# Fitting a nanobody to a largely helical site on an antitoxin domain

A protein surface that mixes aliphatic, aromatic and polar groups poses two problems at once. A binder must cover the nonpolar atoms closely, and it must leave the polar ones either water or a new hydrogen-bond partner. Here such a surface belongs to the antitoxin Xre/MbcA/ParS-like toxin-binding domain-containing protein of Croceicoccus pelagius, and the binder is a nanobody (VHH). All structures and effects on binding are computed, and none has been checked by experiment.

Target sequence: MLSANVAIGIRQVTRNFLYSPAELTDRLDLHFNEATVLKLNKLKTRALLSSIVDDLRVIVGDRSVVNWIRASNPSFEGRSAIEVMLGDAHGVERVQRYVKAVAINPW

Starting nanobody: DVQLQESGGGSVQAGGSLTLSCTASGLLVDGLLMGWYRQAPGKERELIATILSNGRTKYKDSVQGRFIITRDNTGDNTKSTVTLQMNRLKPEDTAVYYCNTKDPLSGVQTWGQGTRVTVSS

The two are predicted to dock like this:
Amino acid sequence: MLSANVAIGIRQVTRNFLYSPAELTDRLDLHFNEATVLKLNKLKTRALLSSIVDDLRVIVGDRSVVNWIRASNPSFEGRSAIEVMLGDAHGVERVQRYVKAVAINPW
Amino acid sequence: DVQLQESGGGSVQAGGSLTLSCTASGLLVDGLLMGWYRQAPGKERELIATILSNGRTKYKDSVQGRFIITRDNTGDNTKSTVTLQMNRLKPEDTAVYYCNTKDPLSGVQTWGQGTRVTVSS
Repeated sequence: MLSANVAIGIRQVTRNFLYSPAELTDRLDLHFNEATVLKLNKLKTRALLSSIVDDLRVIVGDRSVVNWIRASNPSFEGRSAIEVMLGDAHGVERVQRYVKAVAINPW
Repeated sequence: DVQLQESGGGSVQAGGSLTLSCTASGLLVDGLLMGWYRQAPGKERELIATILSNGRTKYKDSVQGRFIITRDNTGDNTKSTVTLQMNRLKPEDTAVYYCNTKDPLSGVQTWGQGTRVTVSS
């Protein structure tokens, strides 16, 4: 488990929300080649995508996560988040920073 | 797109209570911020209360403790209803109250037609 300073098991749940590759494929509704391009077996990529999924669940709810990831977004010059993640160098990091910023202040 | 149906409002004496309701209809409306702004004559429209998809709320300081916003996202994602319970109303609460939705990620907003609330001394 984590350091001795973790107060109770409930708090540690948020620290290690690392979804498996299969869970990320399901929650983001990834096509086979999208999963391949994202290289879901890399730990850093899984951590970033897990952060994105968890923040989106809080902001828009479980049912809207897939729609948001695929919708045209003015913040990405009209592209969807999935297009940015697949097409840009460091696209997953860009999307993660964007979603995290909204999660901190969604108002 | 998003359609808003507002109800409630009216006139009440100071100290009384009123309930406003707003139903948003459309694709994936349960993911939107929903709430109310109000505008008194000659004043700017101001945020009164808003509620996130997950139930977190934000209130204008002057209504905190008196107004309660709640949200019902049950069923499918094509309808969401918010209710504003307004208690201990004051003449200063007299305004037109506008239901509002906001996509928290894109910032796109939709506004209701407005519901008049009058609080007399």

Residues are numbered sequentially along each chain, not by an antibody scheme. Each trial mutates the best design so far, called the baseline.

At the start, the nanobody's CDR1 loop places Leu28 against target Asn67, and its Asp30 forms a salt bridge with target Arg63. Binder Leu33, Thr50, Leu52, Arg56 and Lys58 gather around target Trp107, whose backbone hydrogen-bonds to binder Lys102. In CDR3, Pro104 and Leu105 meet a hydrophobic patch around target Ile59.

## Trial 1: Gly31Tyr

Gly31Tyr, in CDR1, is predicted to be damaging. The glycine only grazes target Ile59, Val60 and Ser64, and the tyrosine variant cannot be placed reliably. The ring may lack room in this arrangement of the loops. The starting design remains the baseline.

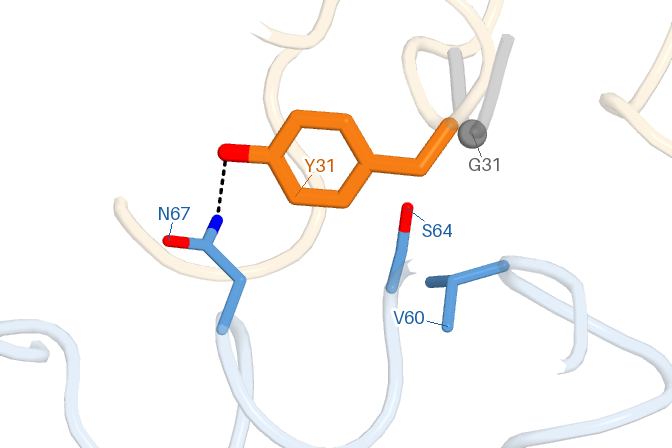
Gly31Tyr near target Val60, Ser64 and Asn67, with the old side chain gray, the new one orange and target residues blue. Throughout, dashed lines are the polar contacts of just the one model drawn; some don't hold up in repeat predictions, and the text doesn't count them.

## Trial 2: Gly31Ile + Leu105Tyr

With Gly31Ile + Leu105Tyr, the nanobody is far less likely to bind, by the model. Binder Leu105 normally rests against target Ile59, Trp68 and Val102, where a larger, more polar side chain may fit poorly. No dependable structure emerges, and neither mutation can be blamed separately.

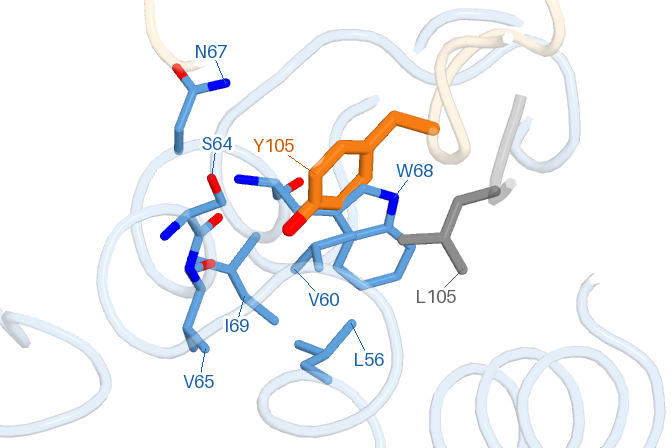
Leu105Tyr, with the variant overlaid on the earlier pose, near target Leu56, Val60 and Trp68.

## Trial 3: Leu28Phe

Leu28Phe is computed to be favorable and enters the baseline. In CDR1, the leucine touches only target Asn67, whereas phenylalanine also reaches target Arg63. A flat ring plausibly offers more surface to these polar side chains. Elsewhere, binder Asp30 gains a hydrogen bond to target Ser64, and binder Leu105 settles against target Tyr98 and Val99.

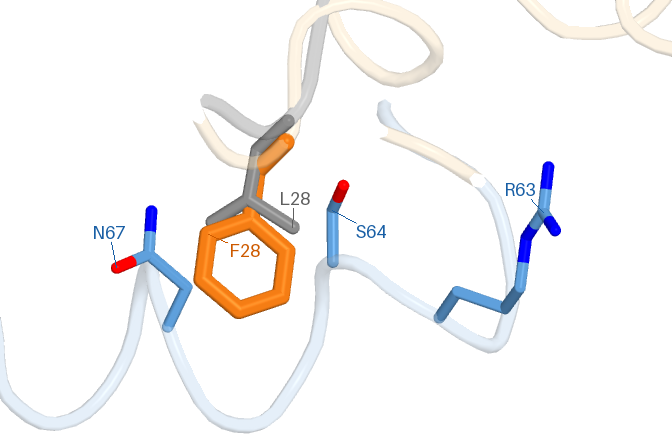
Leu28Phe beside target Arg63, Ser64 and Asn67.

## Trial 4: Pro104Leu + Ser106Thr

The CDR3 pair Pro104Leu + Ser106Thr is predicted to be severely damaging. Position 104 exchanges target Val60 for Pro106, while the threonine merely brushes target Pro74. Hydrogen bonds from binder Asp30 to target Ser64 and from binder Lys102 to target Trp107 disappear, which may explain the cost. The pair is discarded.

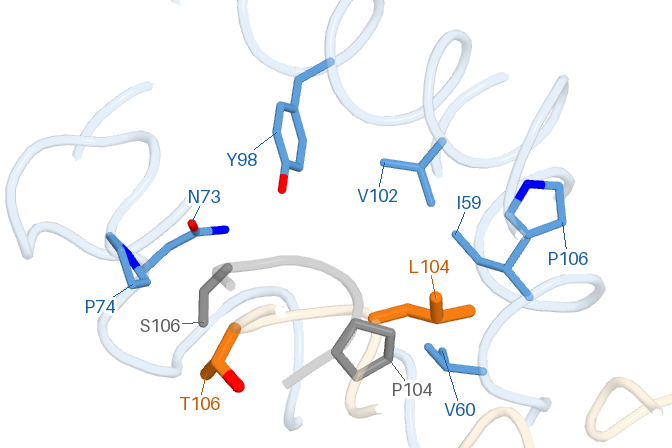
Pro104Leu + Ser106Thr with target Ile59, Val60, Pro74 and Pro106.

## Trial 5: Phe28Ile + Arg56Gln

Phe28Ile + Arg56Gln is computed to be strongly unfavorable. It removes both the ring beside target Arg63 and Asn67 and the CDR2 arginine against target Trp107. Arginine often pairs well with aromatic rings, so either loss could matter, but the modeled complex is too uncertain to tell.

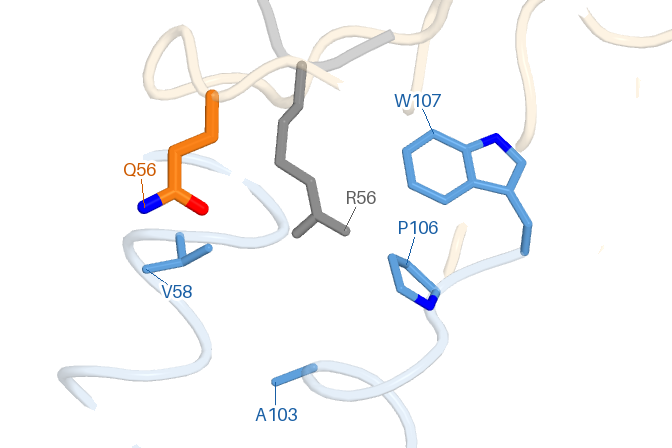
Arg56Gln near target Val58, Pro106 and Trp107.

## Trial 6: Gly31Ser

Gly31Ser makes binding less likely, by the model. Serine achieves firmer contact with target Val60, but binder Pro104 loses that same partner and binder Asp30 loses its hydrogen bond to target Ser64. Even a small side chain appears to unsettle its neighbors in this baseline.

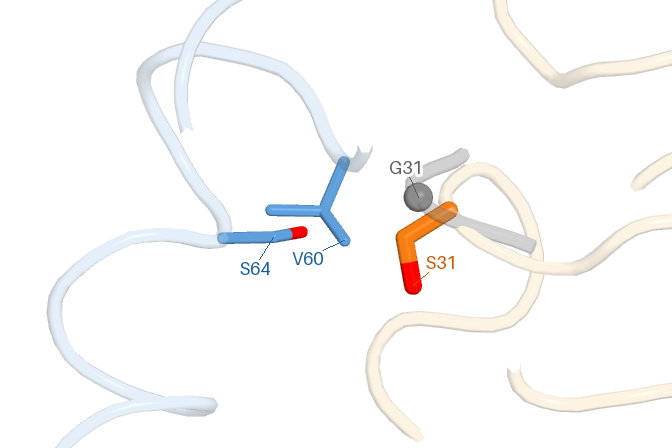
Gly31Ser beside target Val60 and Ser64.

## Trial 7: Gly31Tyr

Gly31Tyr, now in the presence of Phe28, is predicted to be highly damaging. The glycine's light contact with target Ile59, Val60 and Ser64 again gives way to an unreliable pose. The ring at binder position 28 evidently does not help accommodate tyrosine.

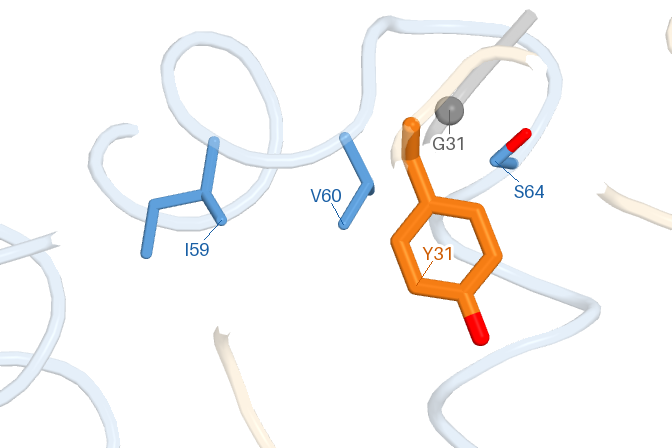
Gly31Tyr with target Ile59, Val60 and Ser64.

## Trial 8: Ser106Thr

Ser106Thr alone is predicted to be tolerated, with no clear gain. With its extra methyl group, threonine turns glancing contacts with target Asn73 and Pro74 into closer ones, while binder Leu105 loses target Val99. The changes may cancel, and the baseline keeps serine.

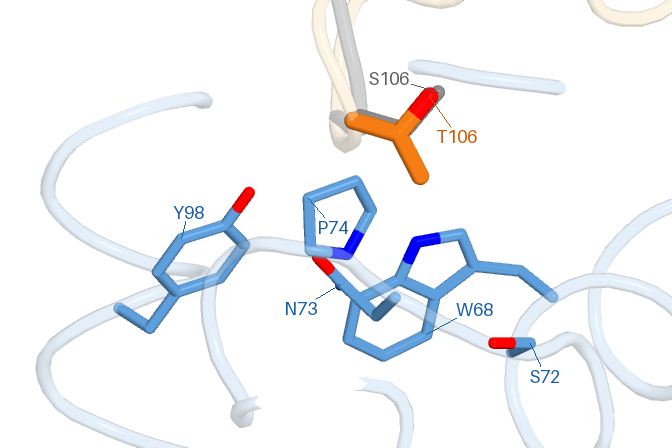
Ser106Thr near target Asn73, Pro74 and Tyr98.

## Trial 9: Pro104Leu

On its own, Pro104Leu is computed to be strongly unfavorable, enough to account for trial 4. Leucine again trades target Val60 for Pro106. Although binder Ser53 gains a hydrogen bond to the backbone of target Gly61, binder Lys102 loses its bond to target Trp107, and binder Leu105 leaves target Ile59 and Val99. Proline's constrained backbone may hold CDR3 in a shape that suits this pose.

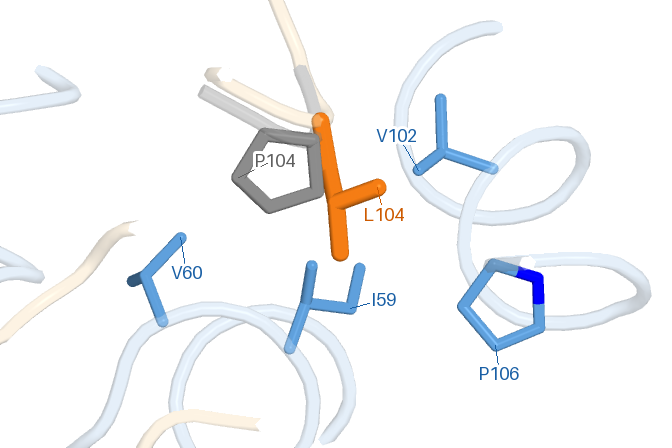
Pro104Leu among target Ile59, Val60, Val102 and Pro106.

## Trial 10: Asp103Phe

Asp103Phe leaves the nanobody far less likely to bind, by the model. This CDR3 aspartate scarcely reaches target Trp68 and the variant has no trustworthy placement, so the contacts do not explain the result.

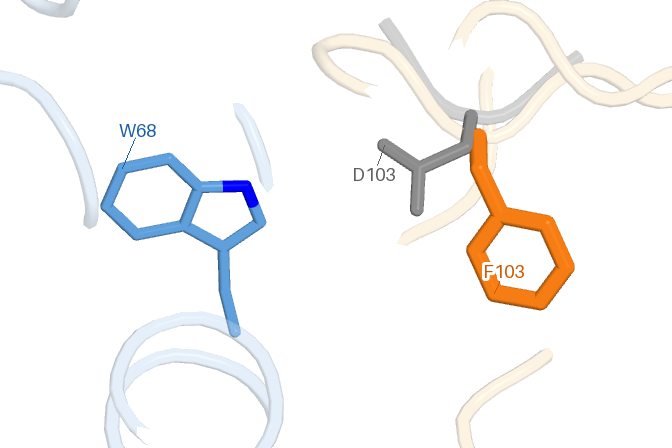
Asp103Phe, with the variant overlaid on the earlier pose, beside target Trp68.

## Trial 11: Phe28Leu + Arg56Leu

Phe28Leu + Arg56Leu is predicted to be damaging. Position 28 gives up target Arg63, and the new leucine at 56 only skims target Val6 and Trp107, the residue the arginine lies against. Undoing trial 3 probably contributes, while the separate effect of Arg56Leu is unknown.

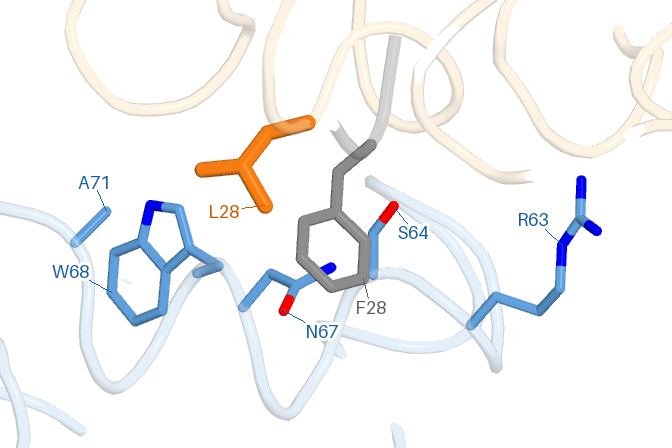
Phe28Leu near target Arg63, Ser64 and Asn67.

## Trial 12: Gly31Thr

Gly31Thr is computed to be very unfavorable. No credible pose is found. Threonine branches close to the backbone and may be harder than serine to fit where glycine approaches target Val60 and Ser64. The baseline still carries only Leu28Phe.

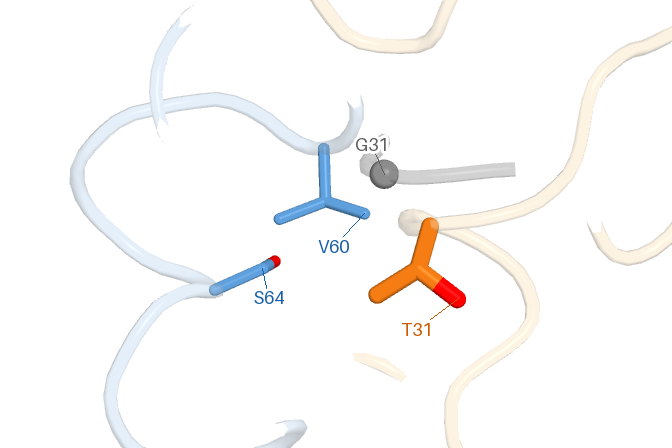
Gly31Thr beside target Val60 and Ser64.

## Trial 13: Gly31Tyr + Pro104Leu

Gly31Tyr + Pro104Leu is predicted to be advantageous, and both mutations join the baseline. The nanobody shifts on the target. Its Tyr31 now lies against target Val60, Asn67 and Trp68 and hydrogen-bonds to both the backbone and side chain of that asparagine. Binder Leu104 leaves the proline's partners, target Ile59 and Val60, for Val102 and Pro106, and its backbone hydrogen-bonds to target Trp68.

Each mutation alone is computed to be very damaging on the same baseline, so their effects are not additive. A reasonable inference is that replacing proline permits a pose with room for tyrosine, which in turn stabilizes that pose.

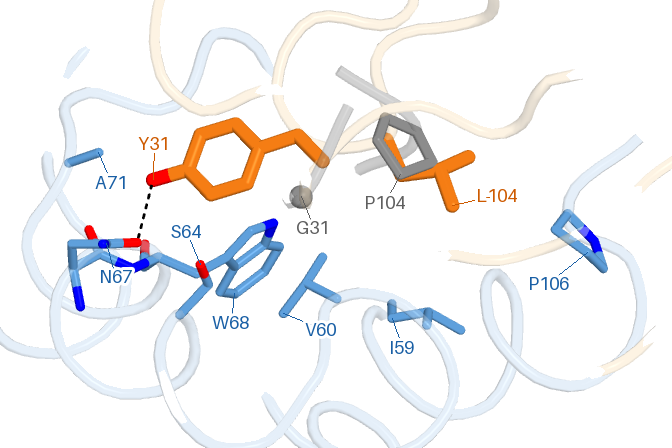
Gly31Tyr + Pro104Leu with target Val60, Asn67, Trp68 and Pro106.

## Trial 14: Leu105Trp

By the model, Leu105Trp makes binding much less likely. In the shifted pose, leucine touches target Trp68, Ala71 and Asn73. Tryptophan instead reaches target Leu56, Ile59, Val60, Trp68, Tyr98 and Val102. However, binder Leu33 and Lys102 lose contacts with target Pro106, and binder Leu47 loses target Trp107. Seating the large ring may come at the expense of the surrounding interface.

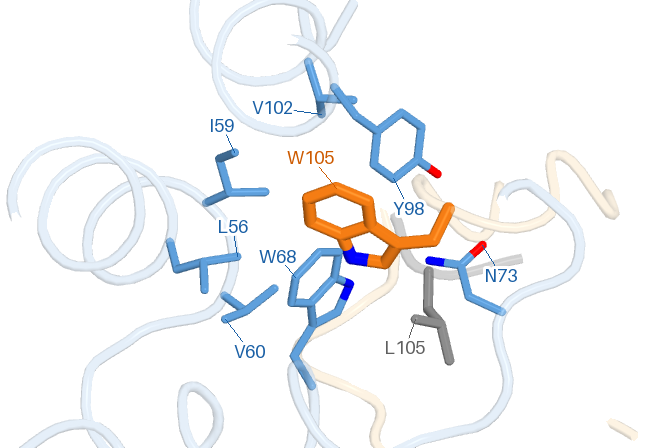
Leu105Trp among target Leu56, Ile59, Trp68 and Tyr98.

## Trial 15: Leu33Gly + Leu104Pro

Leu33Gly + Leu104Pro is predicted to be severely damaging. It deletes a CDR1 side chain that covers target Pro106 and Trp107, and it recreates the binder's Tyr31 and Pro104 combination from trial 7. Either could explain why the variant finds no convincing pose.

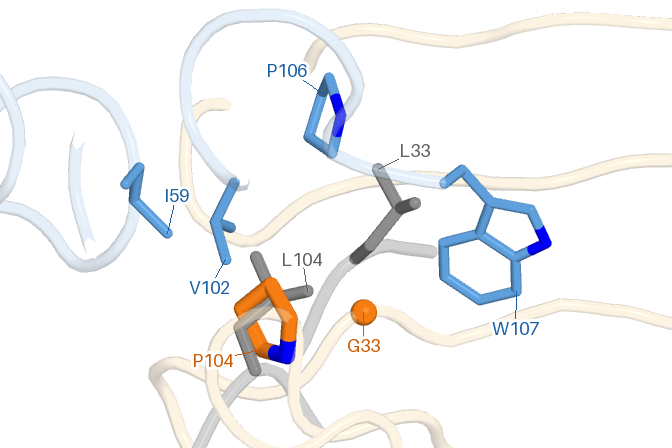
Leu33Gly + Leu104Pro near target Ile59, Val102, Pro106 and Trp107.

## Trial 16: Tyr31Met

Tyr31Met is computed to be roughly neutral, and tyrosine stays. Methionine keeps contact with target Val60 and Trp68 and adds Ser64, but lacks the hydrogen bonds to target Asn67. Binder Asp30 loses contacts, while binder Leu52 and Arg56 gain target Trp107. This suggests that nonpolar bulk at position 31 can suffice in the shifted pose.

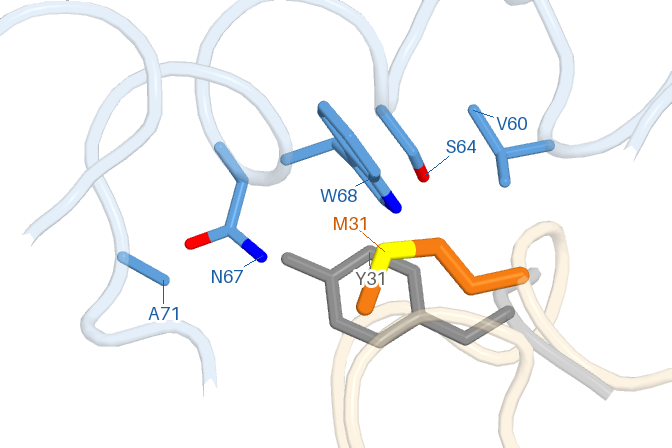
Tyr31Met with target Val60, Ser64, Asn67 and Trp68.

## Trial 17: Lys102Gln

Lys102Gln, in CDR3, is computed to be unfavorable. Lysine hydrogen-bonds to the backbone of target Pro106 and Trp107, at the end of the chain, whereas glutamine finds no lasting partner. Binder Leu33 and Leu104 also lose contacts there. Lysine's reach and positive charge probably suit these backbone oxygens.

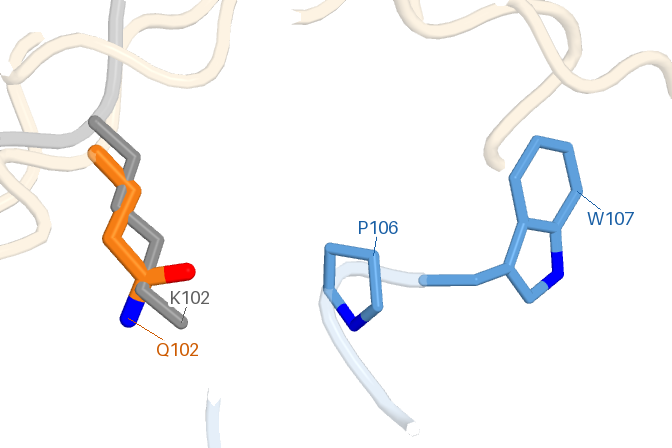
Lys102Gln beside target Pro106 and Trp107.

## Trial 18: Leu104Phe

With Leu104Phe, the nanobody is more likely to bind, by the model, and becomes the baseline. Leucine touches target Val102 and Pro106. Phenylalanine nestles among target Ile59, Trp68, Tyr98, Val99 and Val102 and keeps the backbone hydrogen bond to Trp68, apparently filling this hydrophobic patch more fully.

In CDR2, binder Ser53 and Asn54 gain backbone-to-backbone hydrogen bonds with target Ile59 and Val58, respectively. The gains seem to outweigh losses such as the bond from binder Lys102 to target Pro106 and the contact of binder Phe28 with target Asn67.

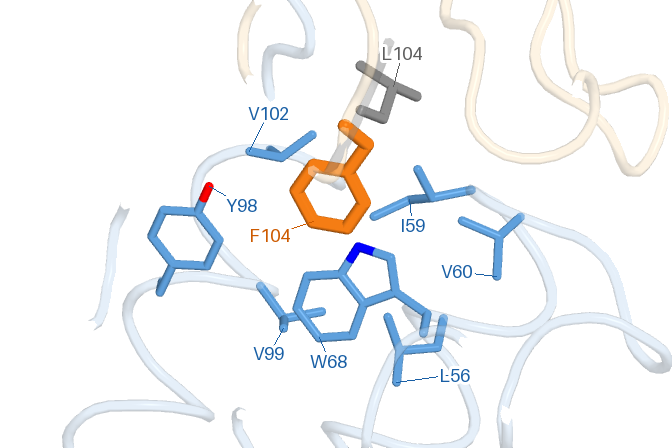
Leu104Phe among target Ile59, Trp68, Tyr98, Val99 and Val102.

## Trial 19: Leu105Phe

Leu105Phe is predicted to be highly damaging and is not kept. The ring retains target Trp68 but loses Ala71 and Asn73, and binder Phe104 slips away from target Val99. A second ring may disturb the seating of the first.

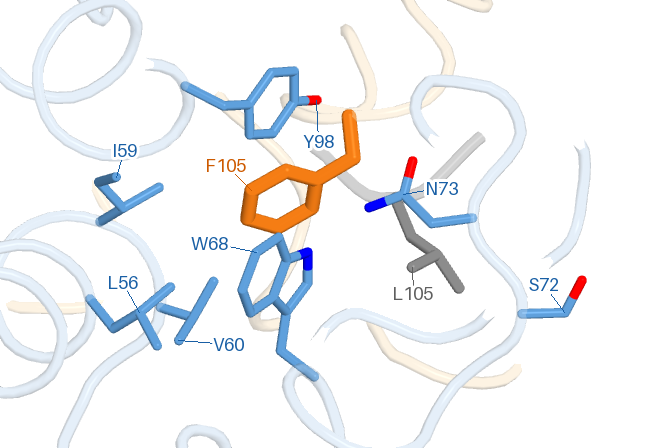
Leu105Phe near target Trp68, Ser72, Asn73 and Tyr98.

## The resulting design: Leu28Phe + Gly31Tyr + Pro104Phe

The best design is that of trial 18. Its interface is modeled with confidence, and it is predicted to be far more likely to bind than the starting nanobody.

Final sequence: DVQLQESGGGSVQAGGSLTLSCTASGLFVDYLLMGWYRQAPGKERELIATILSNGRTKYKDSVQGRFIITRDNTGDNTKSTVTLQMNRLKPEDTAVYYCNTKDFLSGVQTWGQGTRVTVSS

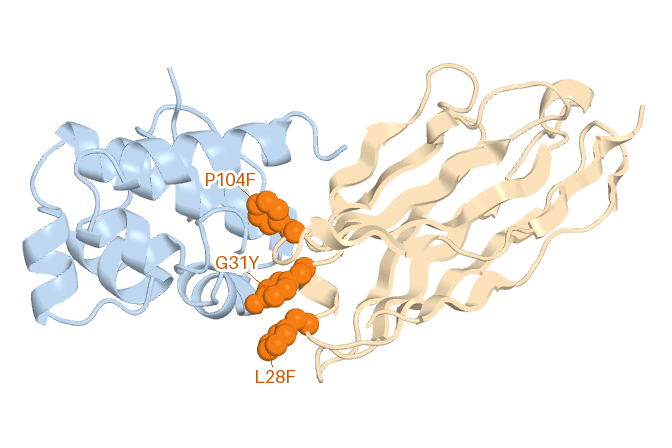
The final complex, with the target pale blue, the binder pale orange and the side chains that differ from the start as orange spheres.

## What the target asks of a binder

The predictions favor phenylalanine at binder position 104, set into the hydrophobic patch of target Ile59, Trp68, Tyr98, Val99 and Val102. They pair it with a large side chain at 31 against target Val60 and Trp68. Tyrosine serves, and methionine does about as well alongside Leu104. Leucine is preferred at 105.

Around this core, binder Leu33, Leu47, Thr50 and Leu52 offer nonpolar surface to target Trp107, and the CDR2 backbone pairs with target Val58 and Ile59. Binder Asp30 and framework Asn77 supply polar partners for target Arg63 and Ser64. Binder Phe28 and Lys102 are favored where tested, although neither is among the final design's main contacts.

The predictions argue against aromatic residues at 105, phenylalanine at 103, and replacing Gly31 while Pro104 remains, or the reverse. Positions 31 and 104 are best chosen together, because the side chain favored at one depends on the other.